A binder for this site on a bacterial dinitrogenase iron-molybdenum cofactor biosynthesis domain-containing protein has to satisfy very different kinds of chemistry at once. One loop sets acidic and basic side chains next to each other, while neighbouring stretches, rich in glycine and proline, offer mostly backbone and small nonpolar surfaces. The binder is an antibody Fv. All structures and outcomes here come from a structure prediction model, and real binding may differ.

Target sequence: MKIFIAGKGKSLNEMVDDRFARCGYFVTYDTEKRDIVSFEENPYKEGTGGVGVKVANYIINNGFEAAIGPEPGPNSANILKEAGIKVYVFHGHIQDAVESFLKENEK

Starting design: VH: EVQLQQSGTVLARPGASVKMSCEASGYTFTRYRMHWLKKRPGQGLEWIGTIDPRYDSISYNQRFKGKAKLTAVTSTSTAYMELSSLTNEDSAVYYCTRSRTENDDDGTMEYWGQGTTLTVSS VL: DIQMTQTTSSLSASLGDRVTISCRASQDIVNSLTWYQQKPDGTVKLLIYYANRLQSGVPSRFSGSGSGTDYSLTISNLEQEDVANYFCQQSLSEDLTFGGGTKLEIK

Predicted structure:
């Protein structure tokens, strides 16, 4: 499955961002490959409007089944919930977020 | 309680500059974006620009580039707007507004200052 | 810029009436539409965001509808306190734009 991670930077050593929809990087993790497959700069992070909606739609339209990040704002949260996409709240390094997600979802 | 306290009424002459303030309280200033709006009598609101105080990043409406300059001072939780080269067209009420959400800003404006009236007269 | 049009500039109705205020965008704004109320004393409140979501503390007699380019605010069971200017705003584009407003008066 594909997992979205709201990252602050372009490596596993970087943190999960403290902003969900305005995170620095869209990080794609593939649980079957057990690897991060991309780091993409968030094109919406400096936007004036619609940021929460745009990022939630990005997650839905790109086939992500779950998300990891800080607590999302209400627009992102509501849209993702309606789409059945669970947000796992995590604070810390991206590598640790992946490990925590895998532990919780392998039981 | 969230409050945005704007500076008082300004009377100015054409060609002058004015700097008005928006003092924020009741929330963490750096977690929310601040918008500035212009309201002329008998006309709709115009968006001037938006400042993100955490990163000191600014987005301007193209029509106000060179006219307006947005700044923020995080130690006093105060946003500022400077208007330069004033003309009669700058006579308006100016609002500062805070975004509705911290991190999921959708461009909506939950809290509004009381407005600052600027009158430019010869 | 996305132009927002409220063709009705003023509206007069009786207490208890149901009124509908229209707002049209020059292009699809994907429900990124907000309704505001400005009272005669100048105070402004956010009523509806994301086209149809009621802001906390706003009476349920206010509702929003529409999609694409055409949006509406409906006020049911009009009360004297509803005397105000109502305007819409789009937040899909980077340049936020507003409708010209519809002033509501009670006969």
């Amino acid at each position: 499955m594909k997992i979205f991670i709201a990252g602050k930077g372009k490596s596993l050593n970087e943190m999960v961002d403290d902003r969900f929809a305005r995170c620095g990087y869209f990080v794609t993790y593939d649980t079957e490959k057990r690897d991060i497959v991309s780091f993409e700069e968030n094109p919406y992070k400096e936007g004036t409007g619609g940021v929460g909606v745009k990022v939630a739609n990005y997650i839905i339209n790109n086939g992500f089944e779950a998300a990891i990040g800080p607590e999302p704002g209400p627009n992102s949260a509501n849209i993702l919930k309606e789409a059945g996409i669970k947000v796992y709240v995590f604070h810390g390094h991206i590598q640790d977020a992946v490990e925590s997600f895998l532990k919780e979802n392998e039981k | 309680e969230v409050q945005l306290q704007q500076s008082g009424t300004v009377l100015a002459r054409p060609g002058a500059s004015v700097k008005m303030s928006c003092e924020a309280s009741g929330y963490t200033f750096t977690r929310y974006r601040m918008h500035w709006l212009k309201k002329r009598p008998g006309q709709g609101l115009e968006w001037i620009g938006t400042i993100d105080p955490r990163y000191d990043s600014i987005s301007y409406n193209q029509r106000f580039k060179g006219k307006a300059k947005l700044t923020a001072v995080t130690s006093t939780s105060t946003a500022y707007m400077e208007l330069s080269s004033l003309t009669n067209e700058d006579s308006a009420v100016y609002y500062c507004t805070r975004s509705r959400t911290e991190n999921d800003d959708d461009g909506t404006m939950e809290y509004w200052g009381q407005g600052t009236t600027l009158t430019v007269s010869s | 810029d996305i132009q927002m049009t409220q063709t009705t500039s003023s509206l007069s109705a009786s207490l208890g009436d149901r009124v509908t205020i229209s707002c049209r965008a020059s292009q699809d704004i994907v429900n990124s539409l907000t309704w505001y109320q400005q009272k005669p004393d100048g105070t402004v409140k956010l009523l509806i965001y994301y086209a149809n979501r009621l802001q906390s503390g706003v009476p349920s007699r206010f509702s929003g509808s529409g999609s694409g380019t055409d949006y509406s605010l409906t006020i049911s069971n009009l009360e004297q306190e509803d005397v105000a200017n109502y305007f819409c705003q789009q937040s899909l584009s980077e340049d936020l734009t507003f409708g010209g407003g519809t002033k509501l008066e009670i006969k």

Numbering is sequential along each chain, not an antibody scheme. Binder residues are marked VH or VL, and unmarked residues belong to the target. At the start, CDR-H2 meets target D18 and R19, CDR-H3 reaches from R19 and R22 across to P74–S76, CDR-L3 lines T48–G50, and CDR-L2 lies near N78. Each round is compared with the template, the best design up to that point.

Round 1 introduces VH R33Q in CDR-H1, and predicted affinity is essentially unchanged. The arginine lies against target R22, despite their like charges, and hydrogen-bonds to the G47 backbone. Glutamine gives up the R22 contact but keeps the hydrogen bond, so a positive charge seems dispensable here.

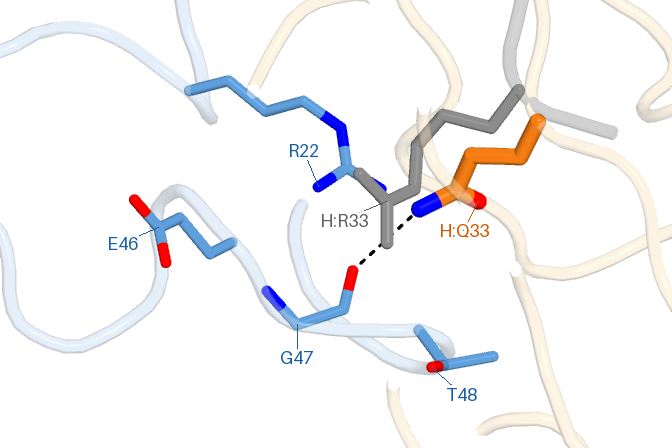
VH R33Q near target R22, E46, G47 and T48, with the old side chain gray, the new one orange and target residues blue, as in all close-ups. Only one of the repeated predictions is pictured each time, with dashes for its possible hydrogen bonds; the text follows the consensus of the predictions, so the two can differ.

In round 2, VH R33Y ranks lower. The model cannot place this variant reliably, so its contacts are unknown. A rigid ring may be a poor substitute for a flexible side chain that reaches the target backbone.

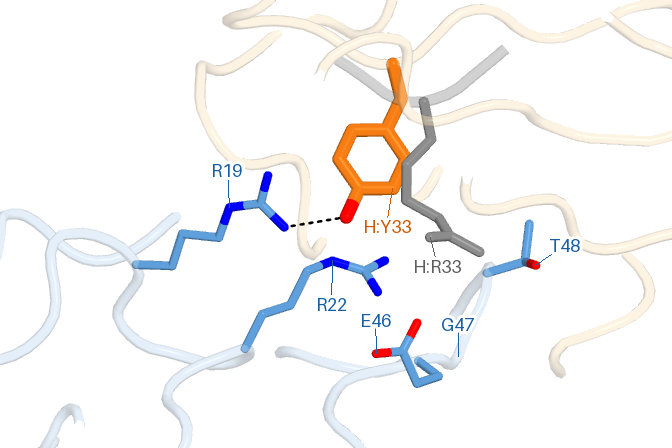
VH R33Y with target R19, R22 and E46–T48.

VH T101M, in round 3, leaves the ranking about where it was. Threonine and methionine in this CDR-H3 position both rest against target P74, and the longer side chain finds no further partner. The starting design remains the template.

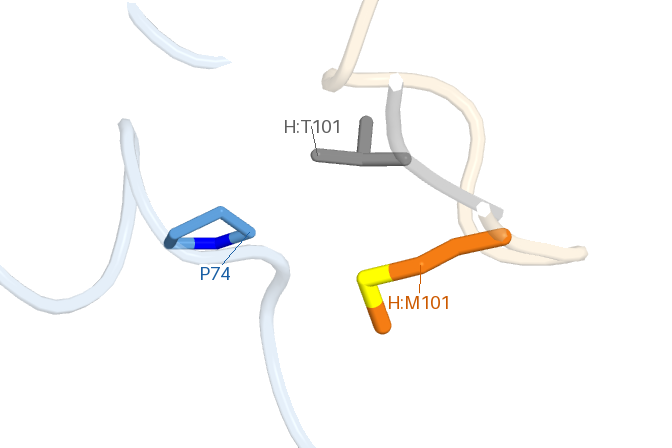
VH T101M beside target P74.

Round 4 combines VH R31D/E102K with VL Y49E, and the variant is expected to be a stronger binder. Neither original VH residue holds a steady contact with the target. VH K102 now forms a salt bridge with D18, and both it and VH D31 hydrogen-bond to R19 through their backbones, although VH D31 sits near the like charge of D18. In the framework, VL E49 lies against P74, whereas the tyrosine only grazed N75. In CDR-H2, VH R54 gains a salt bridge with D17, and VH Y55 gains a hydrogen bond to the R22 backbone. Better charge pairing is a plausible cause, but no single mutation can be credited. All three enter the template.

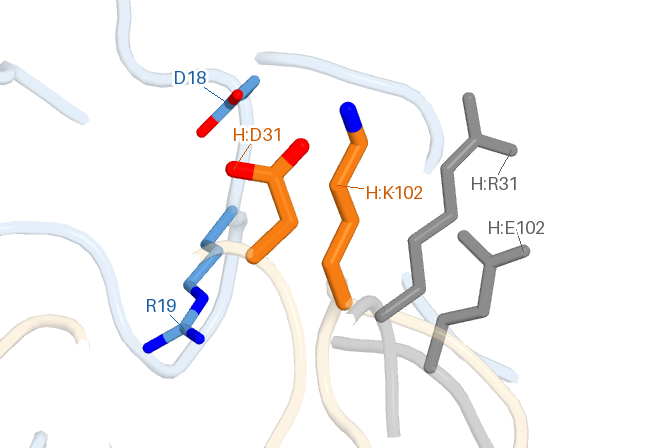
VH E102K and VH R31D with target D18 and R19.

With VH N103R in round 5, predicted affinity falls. This CDR-H3 asparagine hydrogen-bonds to the backbone of target E71. Arginine instead pairs with D18 and leans on R19, while the salt bridges from VH D52 to R19 and from VH R54 to D17 disappear. The added charge seems to disrupt a network that already serves this loop.

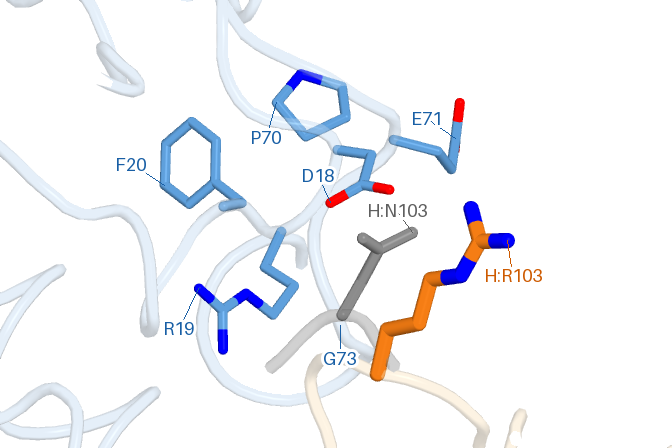
VH N103R among target D18, R19, F20, P70, E71 and G73.

Round 6 tests VH R33E, which is expected to hurt badly. On paper, glutamate would turn the repulsion with target R22 into attraction, yet no dependable complex emerges. One possible reason is that glutamate, unlike arginine or glutamine, cannot donate a hydrogen bond to the backbone carbonyls nearby.

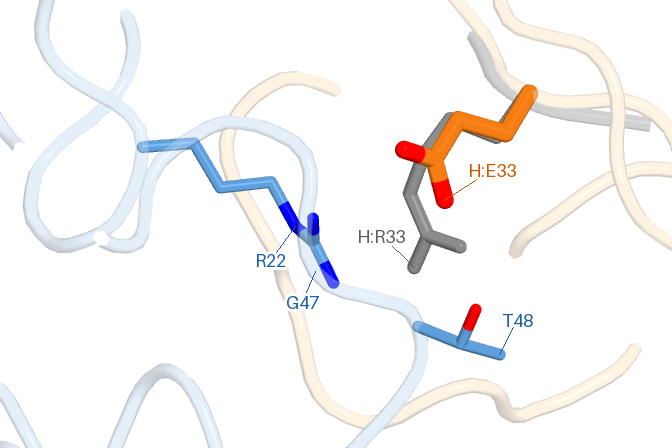
VH R33E laid onto the template's pose, near target R22, G47 and T48.

The round 7 pair, VH R33K/Y55P, ranks far lower. Lysine keeps the charge but makes no lasting target contact. The tyrosine had bonded to the R22 backbone and lain against K45 and E46, whereas proline merely brushes R19. Neighbouring VH R54 also loses its D17 salt bridge. Either mutation, or both, could be responsible.

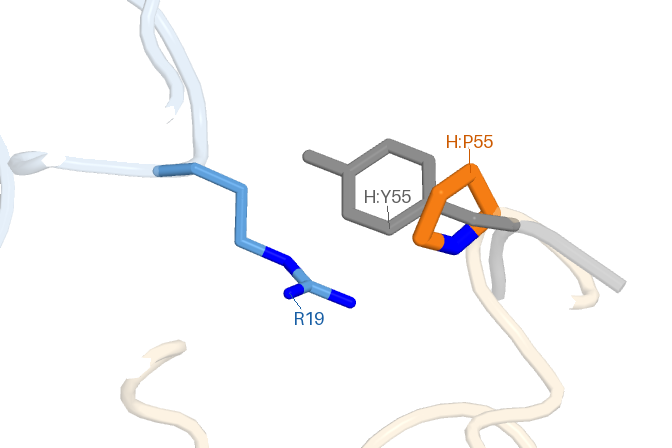
VH Y55P near target R19, with the old binder laid onto the new pose.

VH Y55Q, alone in round 8, is expected to give a weaker binder. Glutamine makes only glancing contact with target R19 and E46, and the VH R54 salt bridge to D17 is again lost. A flexible polar side chain apparently cannot replace a ring that holds a hydroxyl in a fixed position.

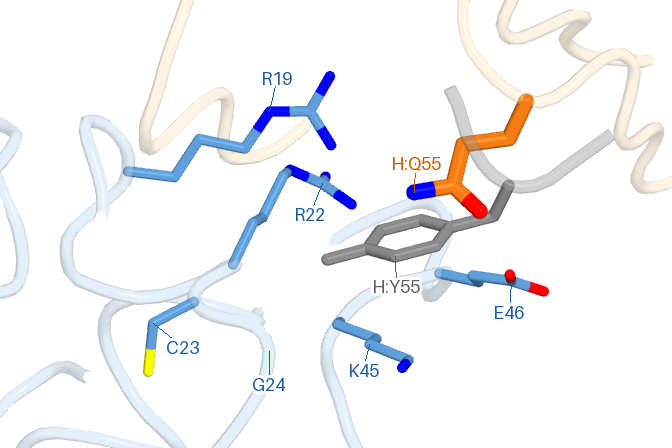
VH Y55Q with target R19, R22–G24, K45 and E46.

In round 9, VH T108S raises predicted affinity. Neither residue at this CDR-H3 position engages the target steadily, and the only contact change is a lost hydrogen bond from VL E94 to the T48 backbone. The contacts do not explain the gain, though removing a β-branch could ease the loop's conformation. The serine is carried forward.

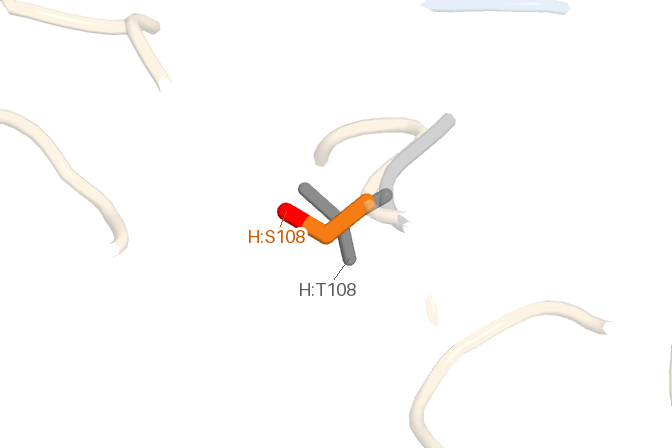
VH T108S, with no target residue close enough to be drawn.

Round 10 joins VH Y55F to VL E94R/L96F, and predicted affinity falls sharply. In the template, VH Y55 bonds to the R22 backbone, while in CDR-L3, VL E94 pairs with target K54 and VL L96 rests against T48. The variant has no reliable placement. It removes a hydroxyl, reverses a paired charge and enlarges a fitted side chain, and these effects cannot be separated.

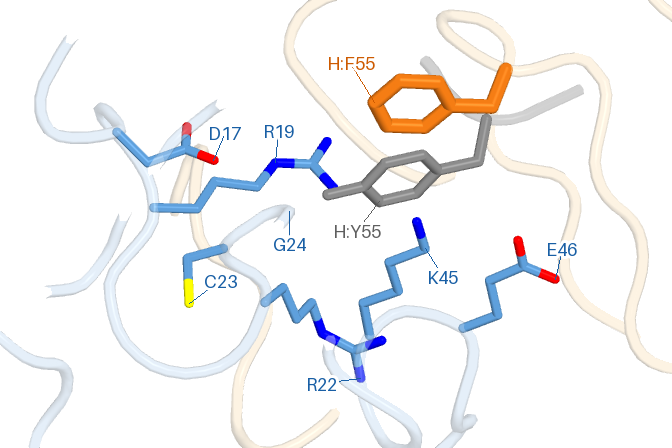
VH Y55F laid onto the template's pose, near target R19, R22, K45 and E46.

VH R33N with VL S91H, in round 11, also ranks far lower, and its pose is likewise uncertain. Asparagine may be too short to reach the target T48 backbone as the arginine now does. Histidine may crowd the close backbone-to-backbone hydrogen bond between VL S91 and G50. Neither mutation is tested alone.

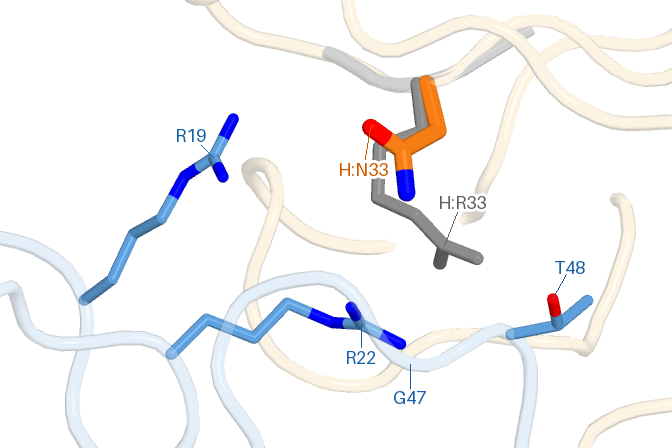
VH R33N laid onto the template's pose, near target R19, R22, G47 and T48.

Round 12 isolates VH Y55F, which is expected to hurt. Without the hydroxyl, the bond to the target R22 backbone is gone, and the ring leaves K45 and E46 to sit loosely by R19. VH S57 loses contact with E46, and VH K102 loses its D18 salt bridge. Together with the glutamine result, this suggests that the position needs both ring and hydroxyl.

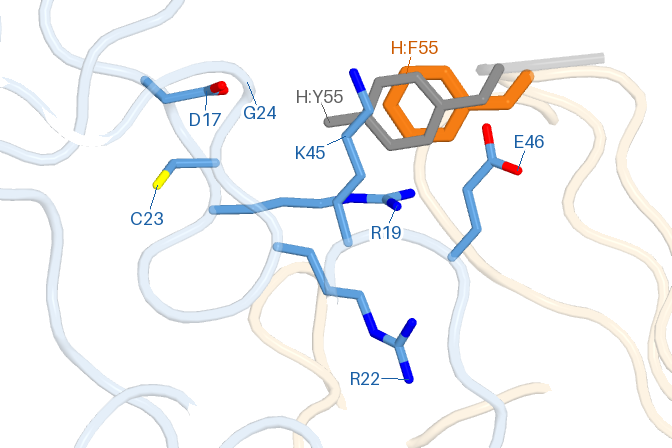
VH Y55F with target D17, R19, R22, K45 and E46.

In round 13, VH N103S with VL S32N is expected to be a much weaker binder. In this template the VH N103 amide hydrogen-bonds to the backbones of target R19, F20 and E71, linking separate loops. The shorter serine only skims E71–G73. In CDR-L1, position VL 32 stays marginal to N75 with either residue. The lost backbone bonds are the more visible explanation, but the pairing leaves that unproven.

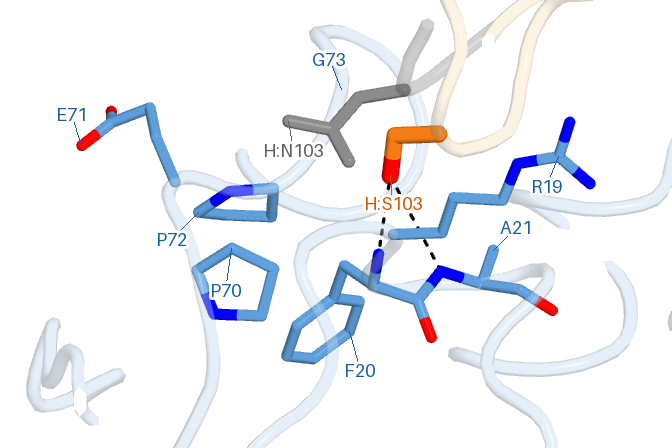
VH N103S among target R19–A21 and P70–G73.

Round 14 returns to VH R33Y on the current template, and predicted affinity drops steeply. Tyrosine still lies against target R22 and gains a hydrogen bond to R19, but it abandons the T48 backbone. VH D31 loses its bond to R19 and VH R54 its salt bridge to D17. Relieving the like-charge pair seems not to repay this disturbance.

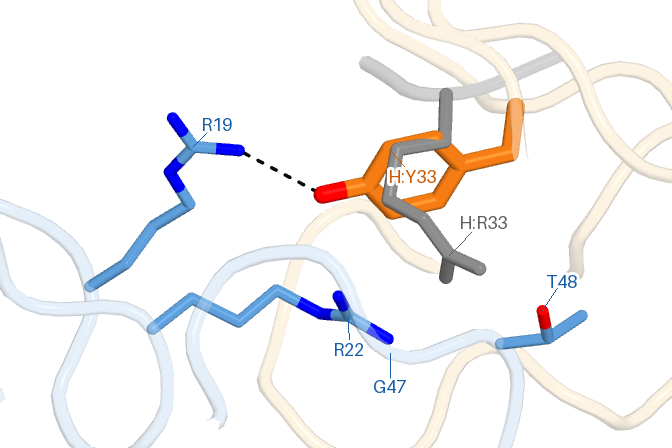
VH R33Y with target R19, R22, G47 and T48.

VH R54G ranks lower in round 15. The arginine forms salt bridges with target D17 and D18 despite the nearby positive charges of K8 and R19, and glycine replaces none of this. VH Y55 also slips from R22, K45 and E46 toward R19, suggesting that these adjacent binder residues position each other.

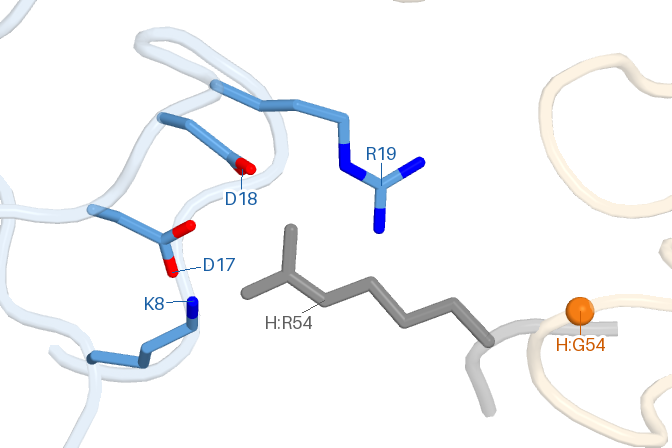
VH R54G with target K8, D17, D18 and R19.

Round 16 makes VL S93Q in CDR-L3, with no appreciable change in predicted affinity. Serine is at the fringe of target G49, and glutamine extends that faint contact to G50. VL E94 loses its salt bridge to K54, so that pairing may not be essential. The serine stays.

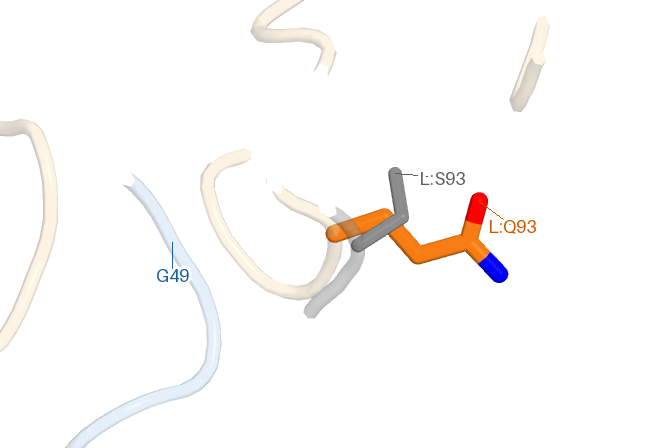
VL S93Q beside target G49.

VH G107A, in round 17, is expected to help. Glycine and alanine both make only slight contact with target T48. Elsewhere, VH D106 gains a hydrogen bond to N75 and VH Y55 one to the G24 backbone, while VH D105 loses its bond to the S76 backbone. The methyl group may act indirectly by restricting CDR-H3. Alanine joins the template.

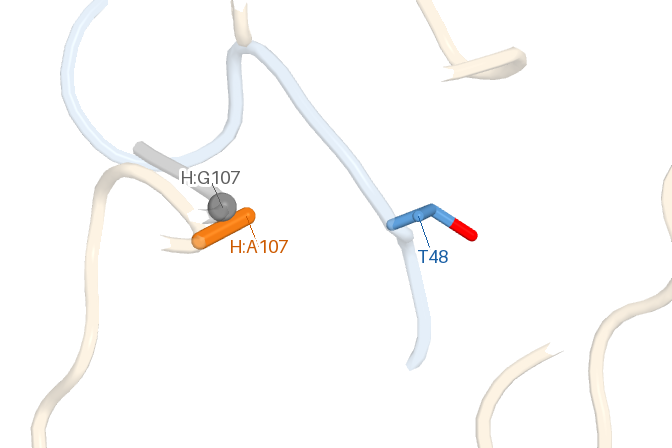
VH G107A beside target T48.

Round 18 pairs VH S99D with VL E49Y, and the variant ranks higher. VH position 99, in CDR-H3, has no steady target contact before or after. The restored tyrosine lies against target P74, which the glutamate by now hardly reaches, and an aromatic face is a natural partner for proline. VH R33 and VH D105 gain bonds to the T48 and S76 backbones, respectively, and VL Y50 bonds to N78, although VH D104 loses its bond to R22. The credit cannot be divided, and both mutations are kept.

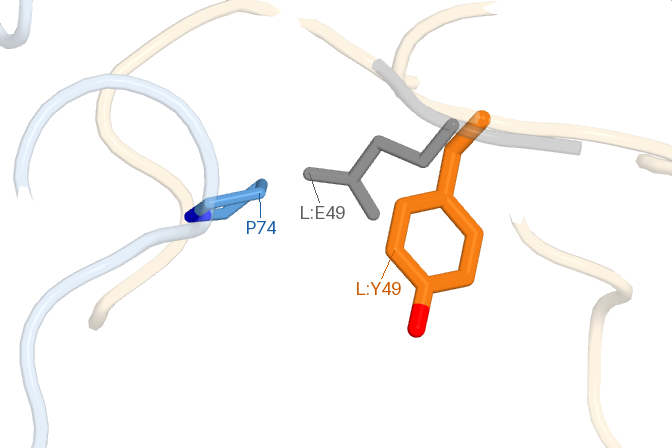
VL E49Y beside target P74.

This last variant is the best overall, with a confidently modelled interface and far higher predicted affinity than the starting design. It carries VH R31D/S99D/E102K/G107A/T108S, and VL is back to its original sequence.

Final design: VH: EVQLQQSGTVLARPGASVKMSCEASGYTFTDYRMHWLKKRPGQGLEWIGTIDPRYDSISYNQRFKGKAKLTAVTSTSTAYMELSSLTNEDSAVYYCTRDRTKNDDDASMEYWGQGTTLTVSS VL: DIQMTQTTSSLSASLGDRVTISCRASQDIVNSLTWYQQKPDGTVKLLIYYANRLQSGVPSRFSGSGSGTDYSLTISNLEQEDVANYFCQQSLSEDLTFGGGTKLEIK

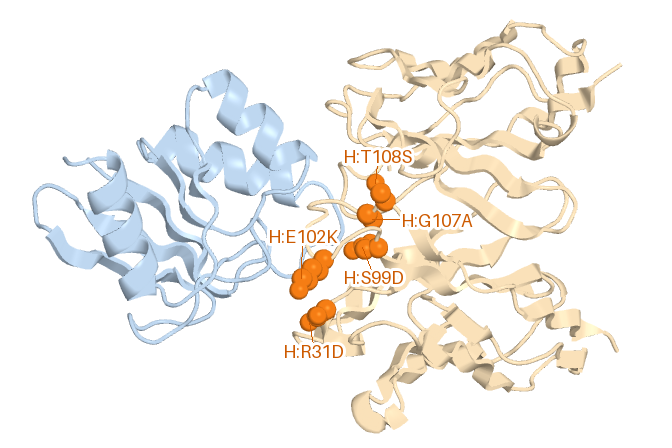
The final complex, with the target pale blue, the binder pale orange and side chains that differ from the start as orange spheres.

The predictions favor a binder that matches the target's charged loop and reaches its exposed backbone. Target D17 and D18 are served by basic side chains, VH R54 and VH K102, and R19 by acidic VH D52. Backbone hydrogen bonds call for a tyrosine at VH 55, an asparagine at VH 103 and a long, flexible donor at VH 33, where arginine is retained and glutamine is tolerated in the starting design. In the final model, VL Y49 and VL Y50 cover P74, VH D105 and VH D106 bond to S76 and N75, and VL S91, L92, E94 and L96 fit closely along the target's G47–G50 loop. Small changes near the end of CDR-H3, VH A107 and VH S108, are favored despite making little or no direct contact. The predictions argue against an acid or aromatic ring at VH 33, arginine at VH 103, removal of the VH 54 side chain and loss of the VH 55 hydroxyl. They also counsel against trading an established backbone hydrogen bond for a new salt bridge.